The target, an ArsR family transcriptional regulator from Propionivibrio: MTNADKRDNGACGCALSARGRALLFGLSSLNRLRVLYALEDEERCVGELVDALGLSQSLVSQQLGLLLDGKLVSARRSGRRTYYAIASPDLNALLKMALDTYRHS

The starting design, a 75-residue minibinder: PLSEEEVLKIAKEMMKEIIKQIKKDPESEEVEEKMEELKEFGKKEASGEKAKIIVQAQYVIAKLIREDLKLKRKQ

Predicted structure:
């Protein structure tokens, strides 16, 4: 039995959807978590994220690239700026529930 | 068995206690014990995918906050 076949019957990791795994990836780095949190209620461009987080532009852009690759955020061009948002309402709802206690701590 | 809503409510309260204890002393045995309790609660009681994802995410977030506060206290 291959590793994939064995995972079908016993591995807890096999119970998570690709969306679930992507969300956990986004929340496994403090910088990625902070970017996701800043996008929770509205879309933002890189400059706004830099201002909100106090991180360098290169670091913010790097995190956005990782989040785009993981399909946790989407990019929308508007004029000369690119705006980033949480990729879907369903994902945003999961994110809000996971971050609820972090938000109110 | 607990409903998904009940699991999420209990996990929320456990997470509140964990964050409170992390802020007091992120290196305490109490933090370690309570984080393990949340992890085991999720494994035992979270049967739906939504509940599994959220409880596991809360555990990951607690780990990040704990490590961040450990580093800040060493500075």
């Amino acid at each position: 039995m291959t590793n994939a076949d064995k995972r079908d019957n016993g591995a807890c990791g096999c119970a998570l959807s690709a969306r679930g795994r992507a969300l956990l990836f986004g929340l496994s780095s403090l910088n990625r978590l902070r970017v996701l949190y800043a996008l929770e209620d509205e879309e933002r461009c890189v400059g706004e994220l830099v201002d909100a987080l106090g991180l360098s532009q290169s670091l913010v852009s790097q995190q956005l690239g990782l989040l785009l690759d993981g399909k946790l955020v989407s990019a929308r061009r508007s004029g000369r700026r690119t705006y980033y948002a949480i990729a879907s309402p369903d994902l945003n709802a999961l994110l809000k529930m996971a971050l609820d206690t972090y938000r109110h701590s | 068995p607990l409903s998904e809503e009940e699991v999420l409510k209990i996990a929320k309260e456990m997470m509140k206690e964990i964050i409170k204890q992390i802020k007091k002393d992120p290196e305490s045995e109490e933090v370690e014990e309570k984080m393990e309790e949340l992890k085991e609660f999720g494994k035992k009681e979270a049967s739906g995918e939504k509940a599994k994802i959220i409880v596991q995410a809360q555990y990951v977030i607690a780990k990040l906050i704990r490590e961040d506060l450990k580093l800040k206290r060493k500075q």

The site was a largely helical, hydrophobic surface. It included the target's Leu24, Leu27 and Leu33 together with Leu94, Met97, Ala98 and Leu99, bordered by polar residues such as Ser17, Ser28 and Asp100. The binder laid its third helix across this surface, while its first helix met the target's C-terminal end. All structures and binding outcomes described here were computed, and none was measured. Each variant was compared with the parent sequence, meaning the best design up to that point.

The first variant, Q56M/V60F, changed two third-helix residues, Gln56 lying against the target's Leu24 and Val60 against its Ser28. Predicted binding was sharply reduced, and no reliable complex emerged. The phenylalanine ring may have been too bulky for this face of the helix, although the methionine could equally have contributed.

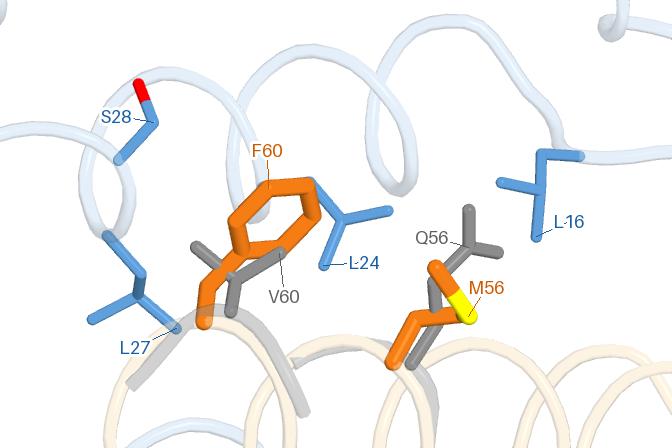
Q56M/V60F near the target's Leu16, Leu24, Leu27 and Ser28, with old side chains in gray, new ones in orange and target residues in blue. In every panel, a dashed line is a polar contact in that particular model; the text counts only contacts that most of the models share.

I54V shortened a third-helix side chain that rested on the target's Leu94 and Met97. The modelled interaction got stronger, and the change entered the parent sequence. Valine kept both contacts, while the binder's Ile53 reached Leu94 and its Glu49 formed a salt bridge with the target's Arg19. Removing one carbon probably let the helix settle more comfortably while remaining hydrophobic.

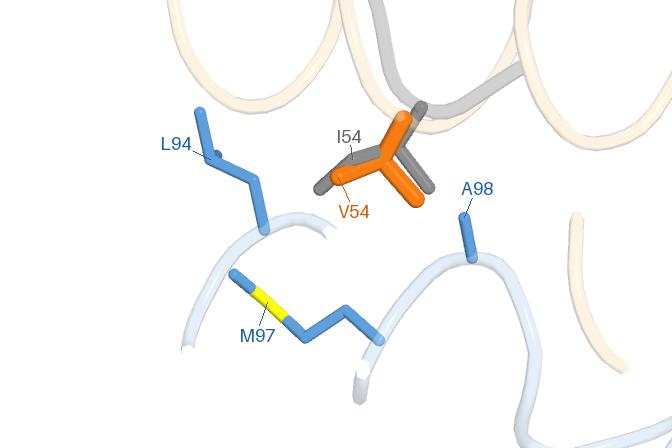
I54V beside the target's Leu94, Met97 and Ala98.

Q56L replaced the glutamine, which now touched the target's Leu16 as well as Leu24. Predicted affinity was much lower. The leucine held on to Leu24 but lost Leu16. A hydrophobic side chain would ordinarily suit such neighbours, and one lost contact hardly explained so large a drop in this parent sequence.

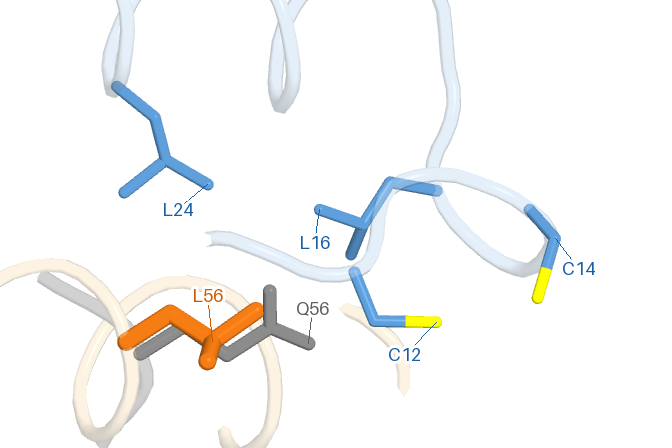
Q56L with the target's Cys12, Cys14, Leu16 and Leu24.

In E49D/A57L, the binder's Glu49 had been hydrogen-bonded to the target's Ser17 and paired with its Arg19, while Ala57 only grazed Leu24, Leu27 and Ala98. The modelled interaction became far weaker, with no dependable placement of the binder. Aspartate has a shorter reach than glutamate, and leucine needs much more room than alanine, so either change could have been responsible.

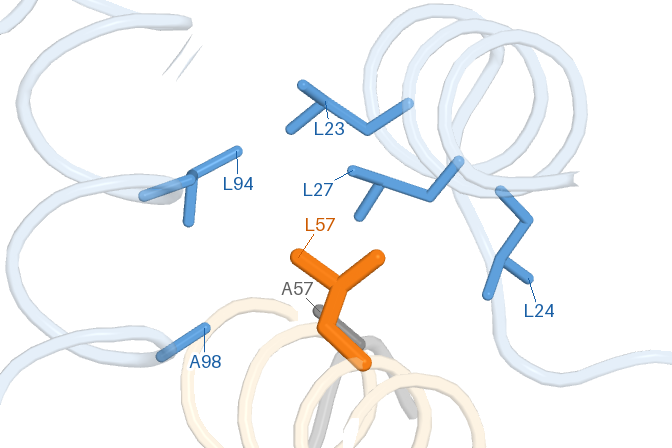
A57L among the target's Leu23, Leu24, Leu27, Leu94 and Ala98.

I53T put a smaller, polar residue where isoleucine had leaned on the target's Gly20, Leu23 and Leu94. Predicted binding was essentially unchanged, and the parent sequence stayed as it was. Threonine only brushed these residues, along with Leu16 and Leu24, and the salt bridge from the binder's Glu49 to Arg19 disappeared. Neither close packing here nor that ion pair seemed essential.

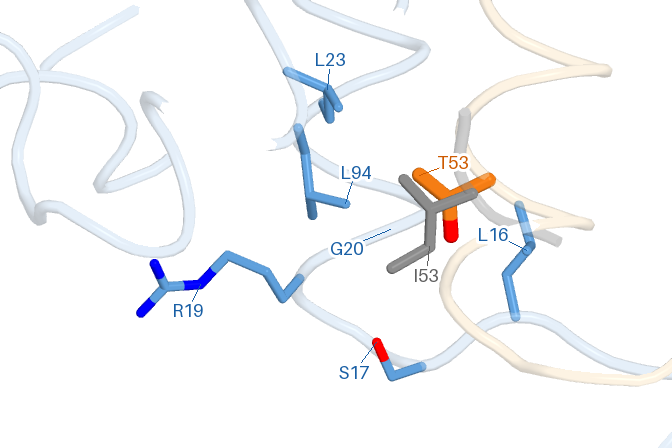
I53T near the target's Leu16, Gly20, Leu23 and Leu94.

K23L/V54W involved both binding helices. Lys23 had contacted the target's terminal Ser105 and hydrogen-bonded to its backbone, and Val54 had sat against Leu94 and Met97. Predicted affinity fell steeply, and the binder found no convincing position. Tryptophan plausibly overfilled a spot where valine had outperformed isoleucine, but leucine's inability to make the lysine's hydrogen bond may also have mattered.

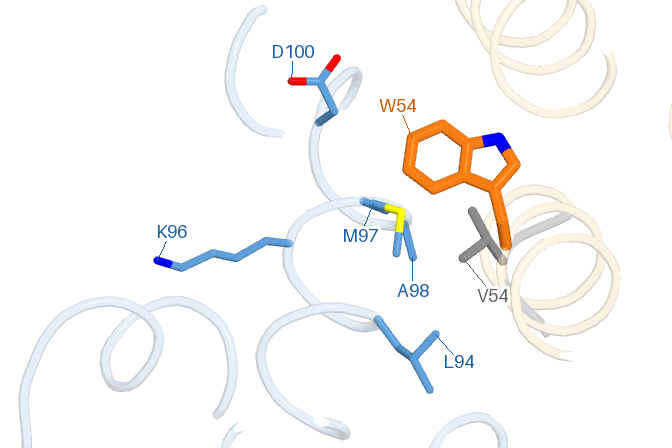
V54W, with the variant laid onto the earlier design's pose, near the target's Leu94, Met97 and Ala98.

Q56E exchanged an amide for a carboxylate at the position facing the target's Leu16 and Leu24. The result was a far weaker modelled interaction. Glutamate retained only Leu24, and the binder's Val60 lost touch with Ser28. The two side chains are nearly the same size, so the likely cost was placing a negative charge against a hydrophobic surface.

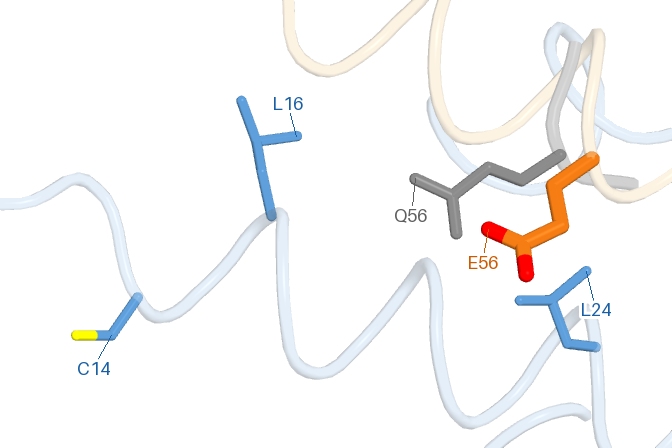
Q56E beside the target's Cys14, Leu16 and Leu24.

L8V/K52R/D68E made three conservative changes around the rim. The binder's Leu8 had skimmed the target's Met97, Lys52 had skimmed Leu16, and Asp68 had rested on Leu30. Predicted binding was greatly reduced. Val8 made no lasting contact, Arg52 lay against the target's Cys14, and Glu68 only just reached Leu30. These modest shifts did not reveal which change did the damage.

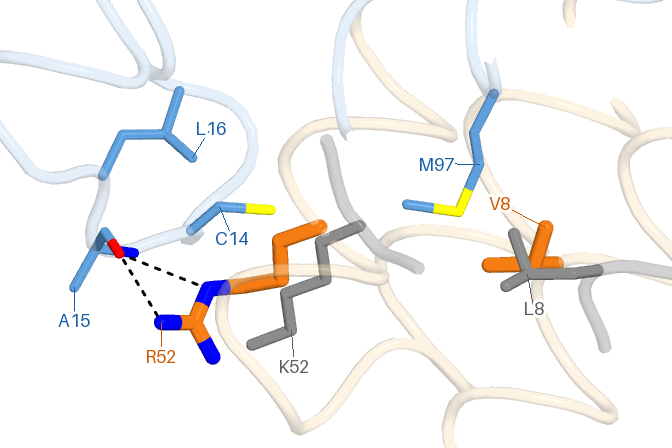
K52R and L8V with the target's Cys14, Ala15, Leu16 and Met97.

V60A/D68F shrank the residue on the target's Ser28 and made the one on Leu30 aromatic. Predicted affinity was much lower. Ala60 made only glancing contact with Leu24 and Leu27, while Phe68 stayed on Leu30. The binder's Ile61 and Leu64 picked up Leu27 and Leu33 respectively, and Glu49 lost Arg19. Alanine may have left the middle of the interface underfilled, though the phenylalanine's effect could not be separated.

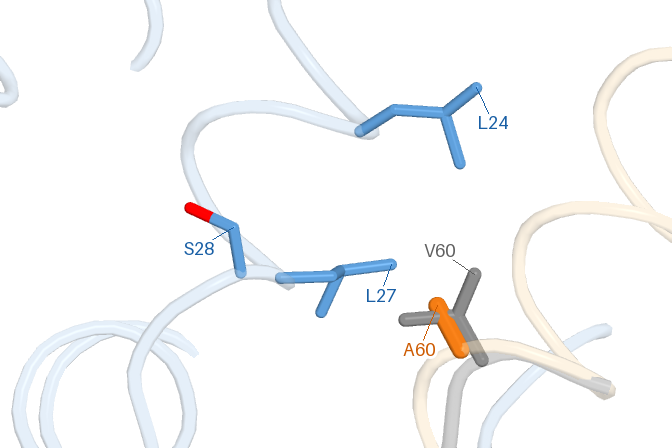
V60A facing the target's Leu24, Leu27 and Ser28.

K52Q/Q56W/L64M ran along the third helix, where Lys52 had lightly touched the target's Leu16, Gln56 had met Leu16 and Leu24, and Leu64 had covered Ser28 and Ser29. The modelled interaction weakened drastically, leaving no trustworthy structure of the complex. The large tryptophan was a plausible source of crowding, but it was not tested alone.

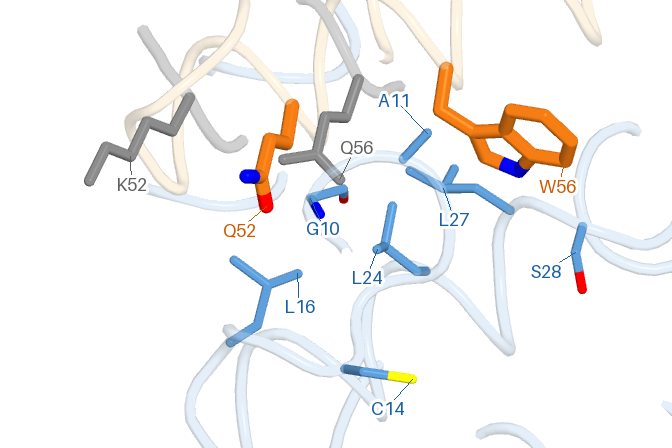
Q56W and K52Q near the target's Cys14, Leu16, Leu24 and Leu27.

I53T/Q58K revisited the isoleucine on the target's Gly20, Leu23 and Leu94, and also replaced a glutamine lying on Ala98. Predicted binding was improved, and both changes were carried forward. Thr53 again made only faint contacts. Lys58 kept Ala98, donated a hydrogen bond to the backbone of Met97 and formed a salt bridge with Asp100, displacing the binder's Lys12 from that pairing, though Lys12 still touched the aspartate. Since I53T alone had been neutral, the gain probably came from Lys58, whose long stem and charged tip suited this boundary between hydrophobic and acidic surface.

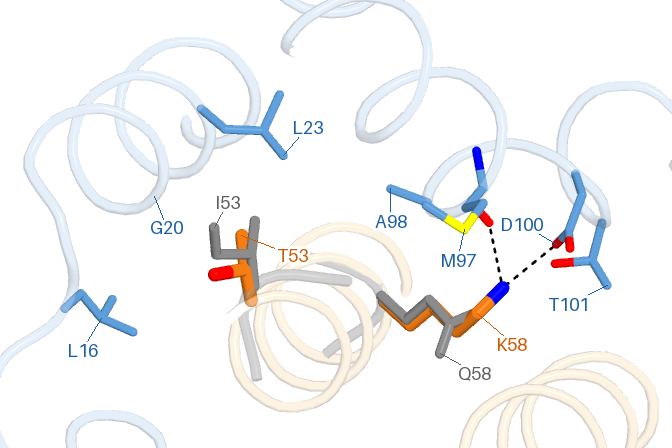
I53T/Q58K with the target's Gly20, Leu23, Met97, Ala98 and Asp100.

I10K altered a first-helix residue that had no persistent contact with the target. Predicted affinity stayed about level, and the change was not kept. Lysine made no lasting contact either, as expected for a position away from the interface.

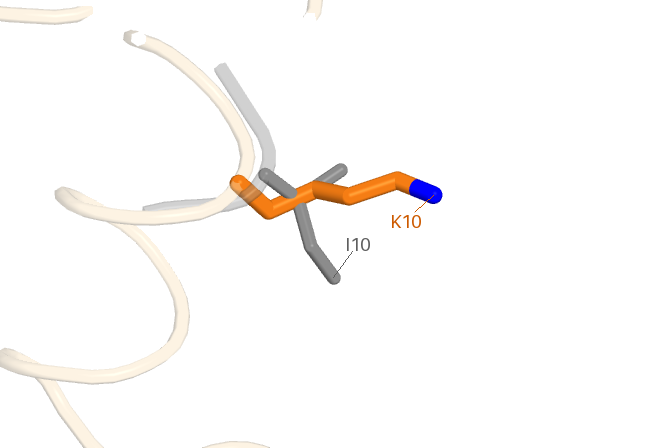
I10K, with no target residue close enough to be drawn.

V60M lengthened the side chain then resting on the target's Leu27 and Ser28. The modelled interaction was about as strong as before, so valine remained. Methionine lay against Leu24 and Ser28, and the binder's Leu64 gained Leu30. A flexible hydrophobic chain could apparently trade one leucine neighbour for another at little cost.

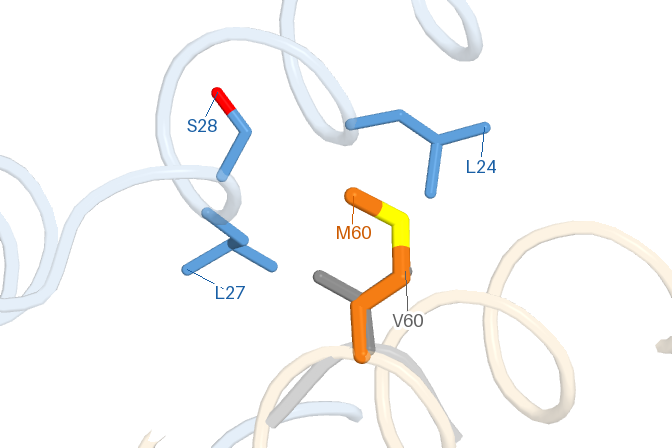
V60M against the target's Leu24, Leu27 and Ser28.

L2Y/Q56L/L64A combined a change at Leu2, a loop residue with no regular target contact, with changes at Gln56, then on the target's Leu24, and Leu64, on Ser28 and Ser29. Predicted affinity was higher, and this variant became the parent sequence. Tyr2 stayed clear of the target, Leu56 engaged both Leu16 and Leu24, and Ala64 touched only Ser29. The binder's Ile19 lost contact with Thr101. Q56L had fared badly alone in an earlier parent sequence, so its effect evidently depended on context. A smaller residue at 64 may have let the helix seat Leu56 between the two leucines, but no single change could be credited.

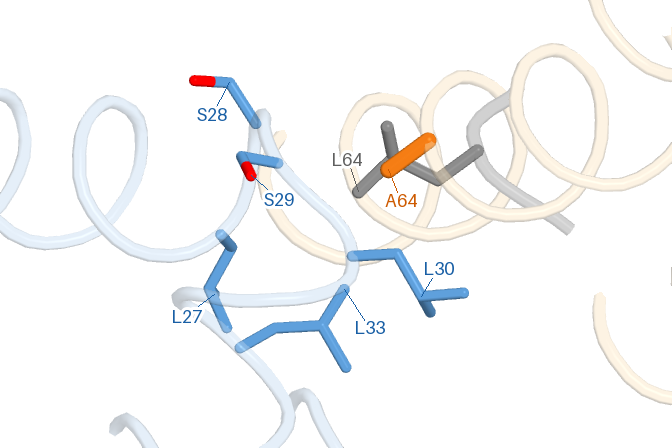
L64A near the target's Leu27, Ser28, Ser29, Leu30 and Leu33.

K50V replaced a third-helix lysine that lay along the target's Leu94 and Met97. There was no real difference in predicted binding, and lysine was retained. Valine preserved both contacts, the binder's Ile19 regained Thr101, and Glu49 packed less closely with Ser17. The lysine had probably been contributing through its hydrocarbon stem more than its charge.

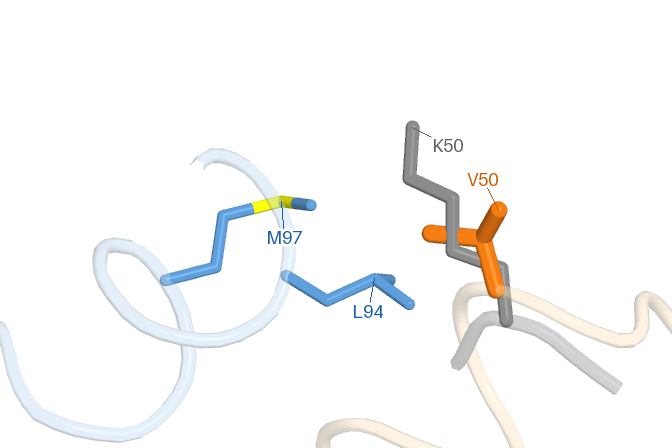
K50V beside the target's Leu94 and Met97.

A57V/I61F/A64K enlarged three residues on successive turns of the third helix. Ala57 had been in light contact with the target's Leu24, Leu27 and Ala98, Ile61 had nestled among Leu27, Leu33, Ala98 and Leu99, and Ala64 had met Ser29. Predicted binding was severely reduced, and the model gave no credible bound arrangement. The combined bulk probably kept the helix from lying against the target.

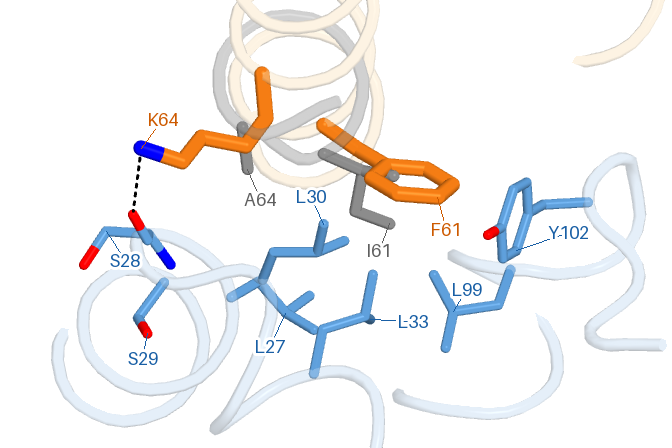
I61F and A64K with the target's Leu27, Ser29, Leu33, Leu99 and Tyr102.

K58I substituted a branched hydrophobic residue for the lysine that engaged the target's Met97 backbone, Ala98 and Asp100. The modelled interaction got much weaker. Isoleucine lay against Leu94 instead and could form neither the hydrogen bond nor the salt bridge. This single change supported the inference that the lysine's polar contacts mattered more than added hydrophobic surface.

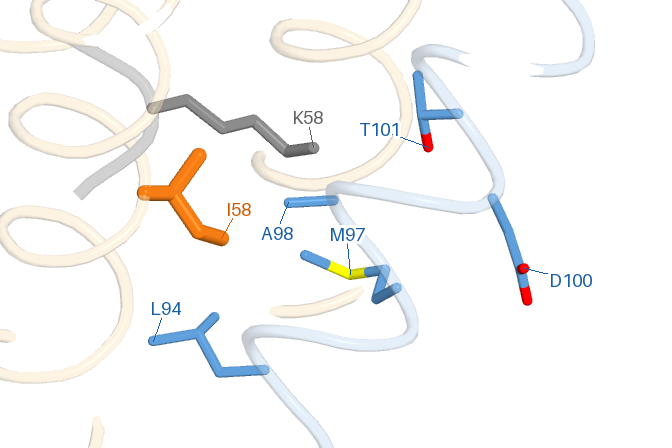
K58I near the target's Leu94, Met97, Ala98 and Asp100.

The best design overall carried L2Y/I53T/I54V/Q56L/Q58K/L64A. Its predicted binding was far better than that of the starting design, and its interface was modelled with confidence.

Its sequence: PYSEEEVLKIAKEMMKEIIKQIKKDPESEEVEEKMEELKEFGKKEASGEKAKTVVLAKYVIAKAIREDLKLKRKQ

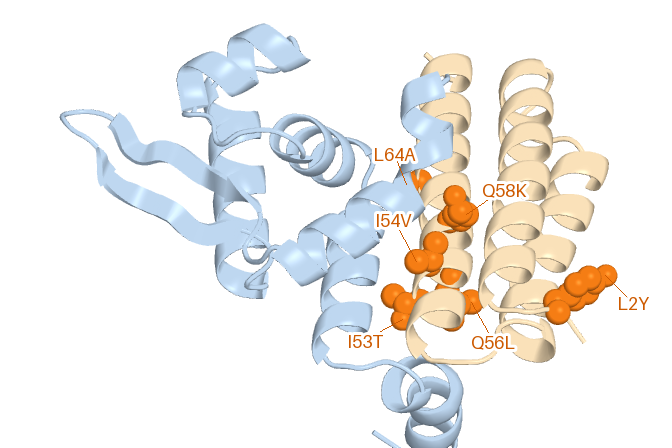
The final complex, with the target in pale blue, the binder in pale orange and side chains that differ from the start as orange spheres.

For this target, the predictions favored a helix presenting modestly sized hydrophobic side chains. The binder's Ile61 sat among the target's Leu27, Leu33, Ala98 and Leu99, supported by valine or methionine at 60, valine at 54 against Met97, and a small alanine at 57. Leucine at 56 suited Leu16 and Leu24, but was favored only in the later background that included Ala64. At the edge, the clearest preference was for lysine at 58, reaching the target's Asp100 and Met97 backbone. The binder's Glu49 anchored one end of the helix at Ser17, while Ile65 and Asp68 met Tyr102 and Leu30 at the other, and first-helix residues 12, 15 and 16 covered Asp100 and Thr101. Positions 10, 50 and 53 tolerated the changes tried. The predictions argued against a negative charge at 56, against giving up the lysine at 58 and, less certainly because such changes always came with others, against aromatic residues at 54, 56, 60 or 61 and anything larger than alanine at 57.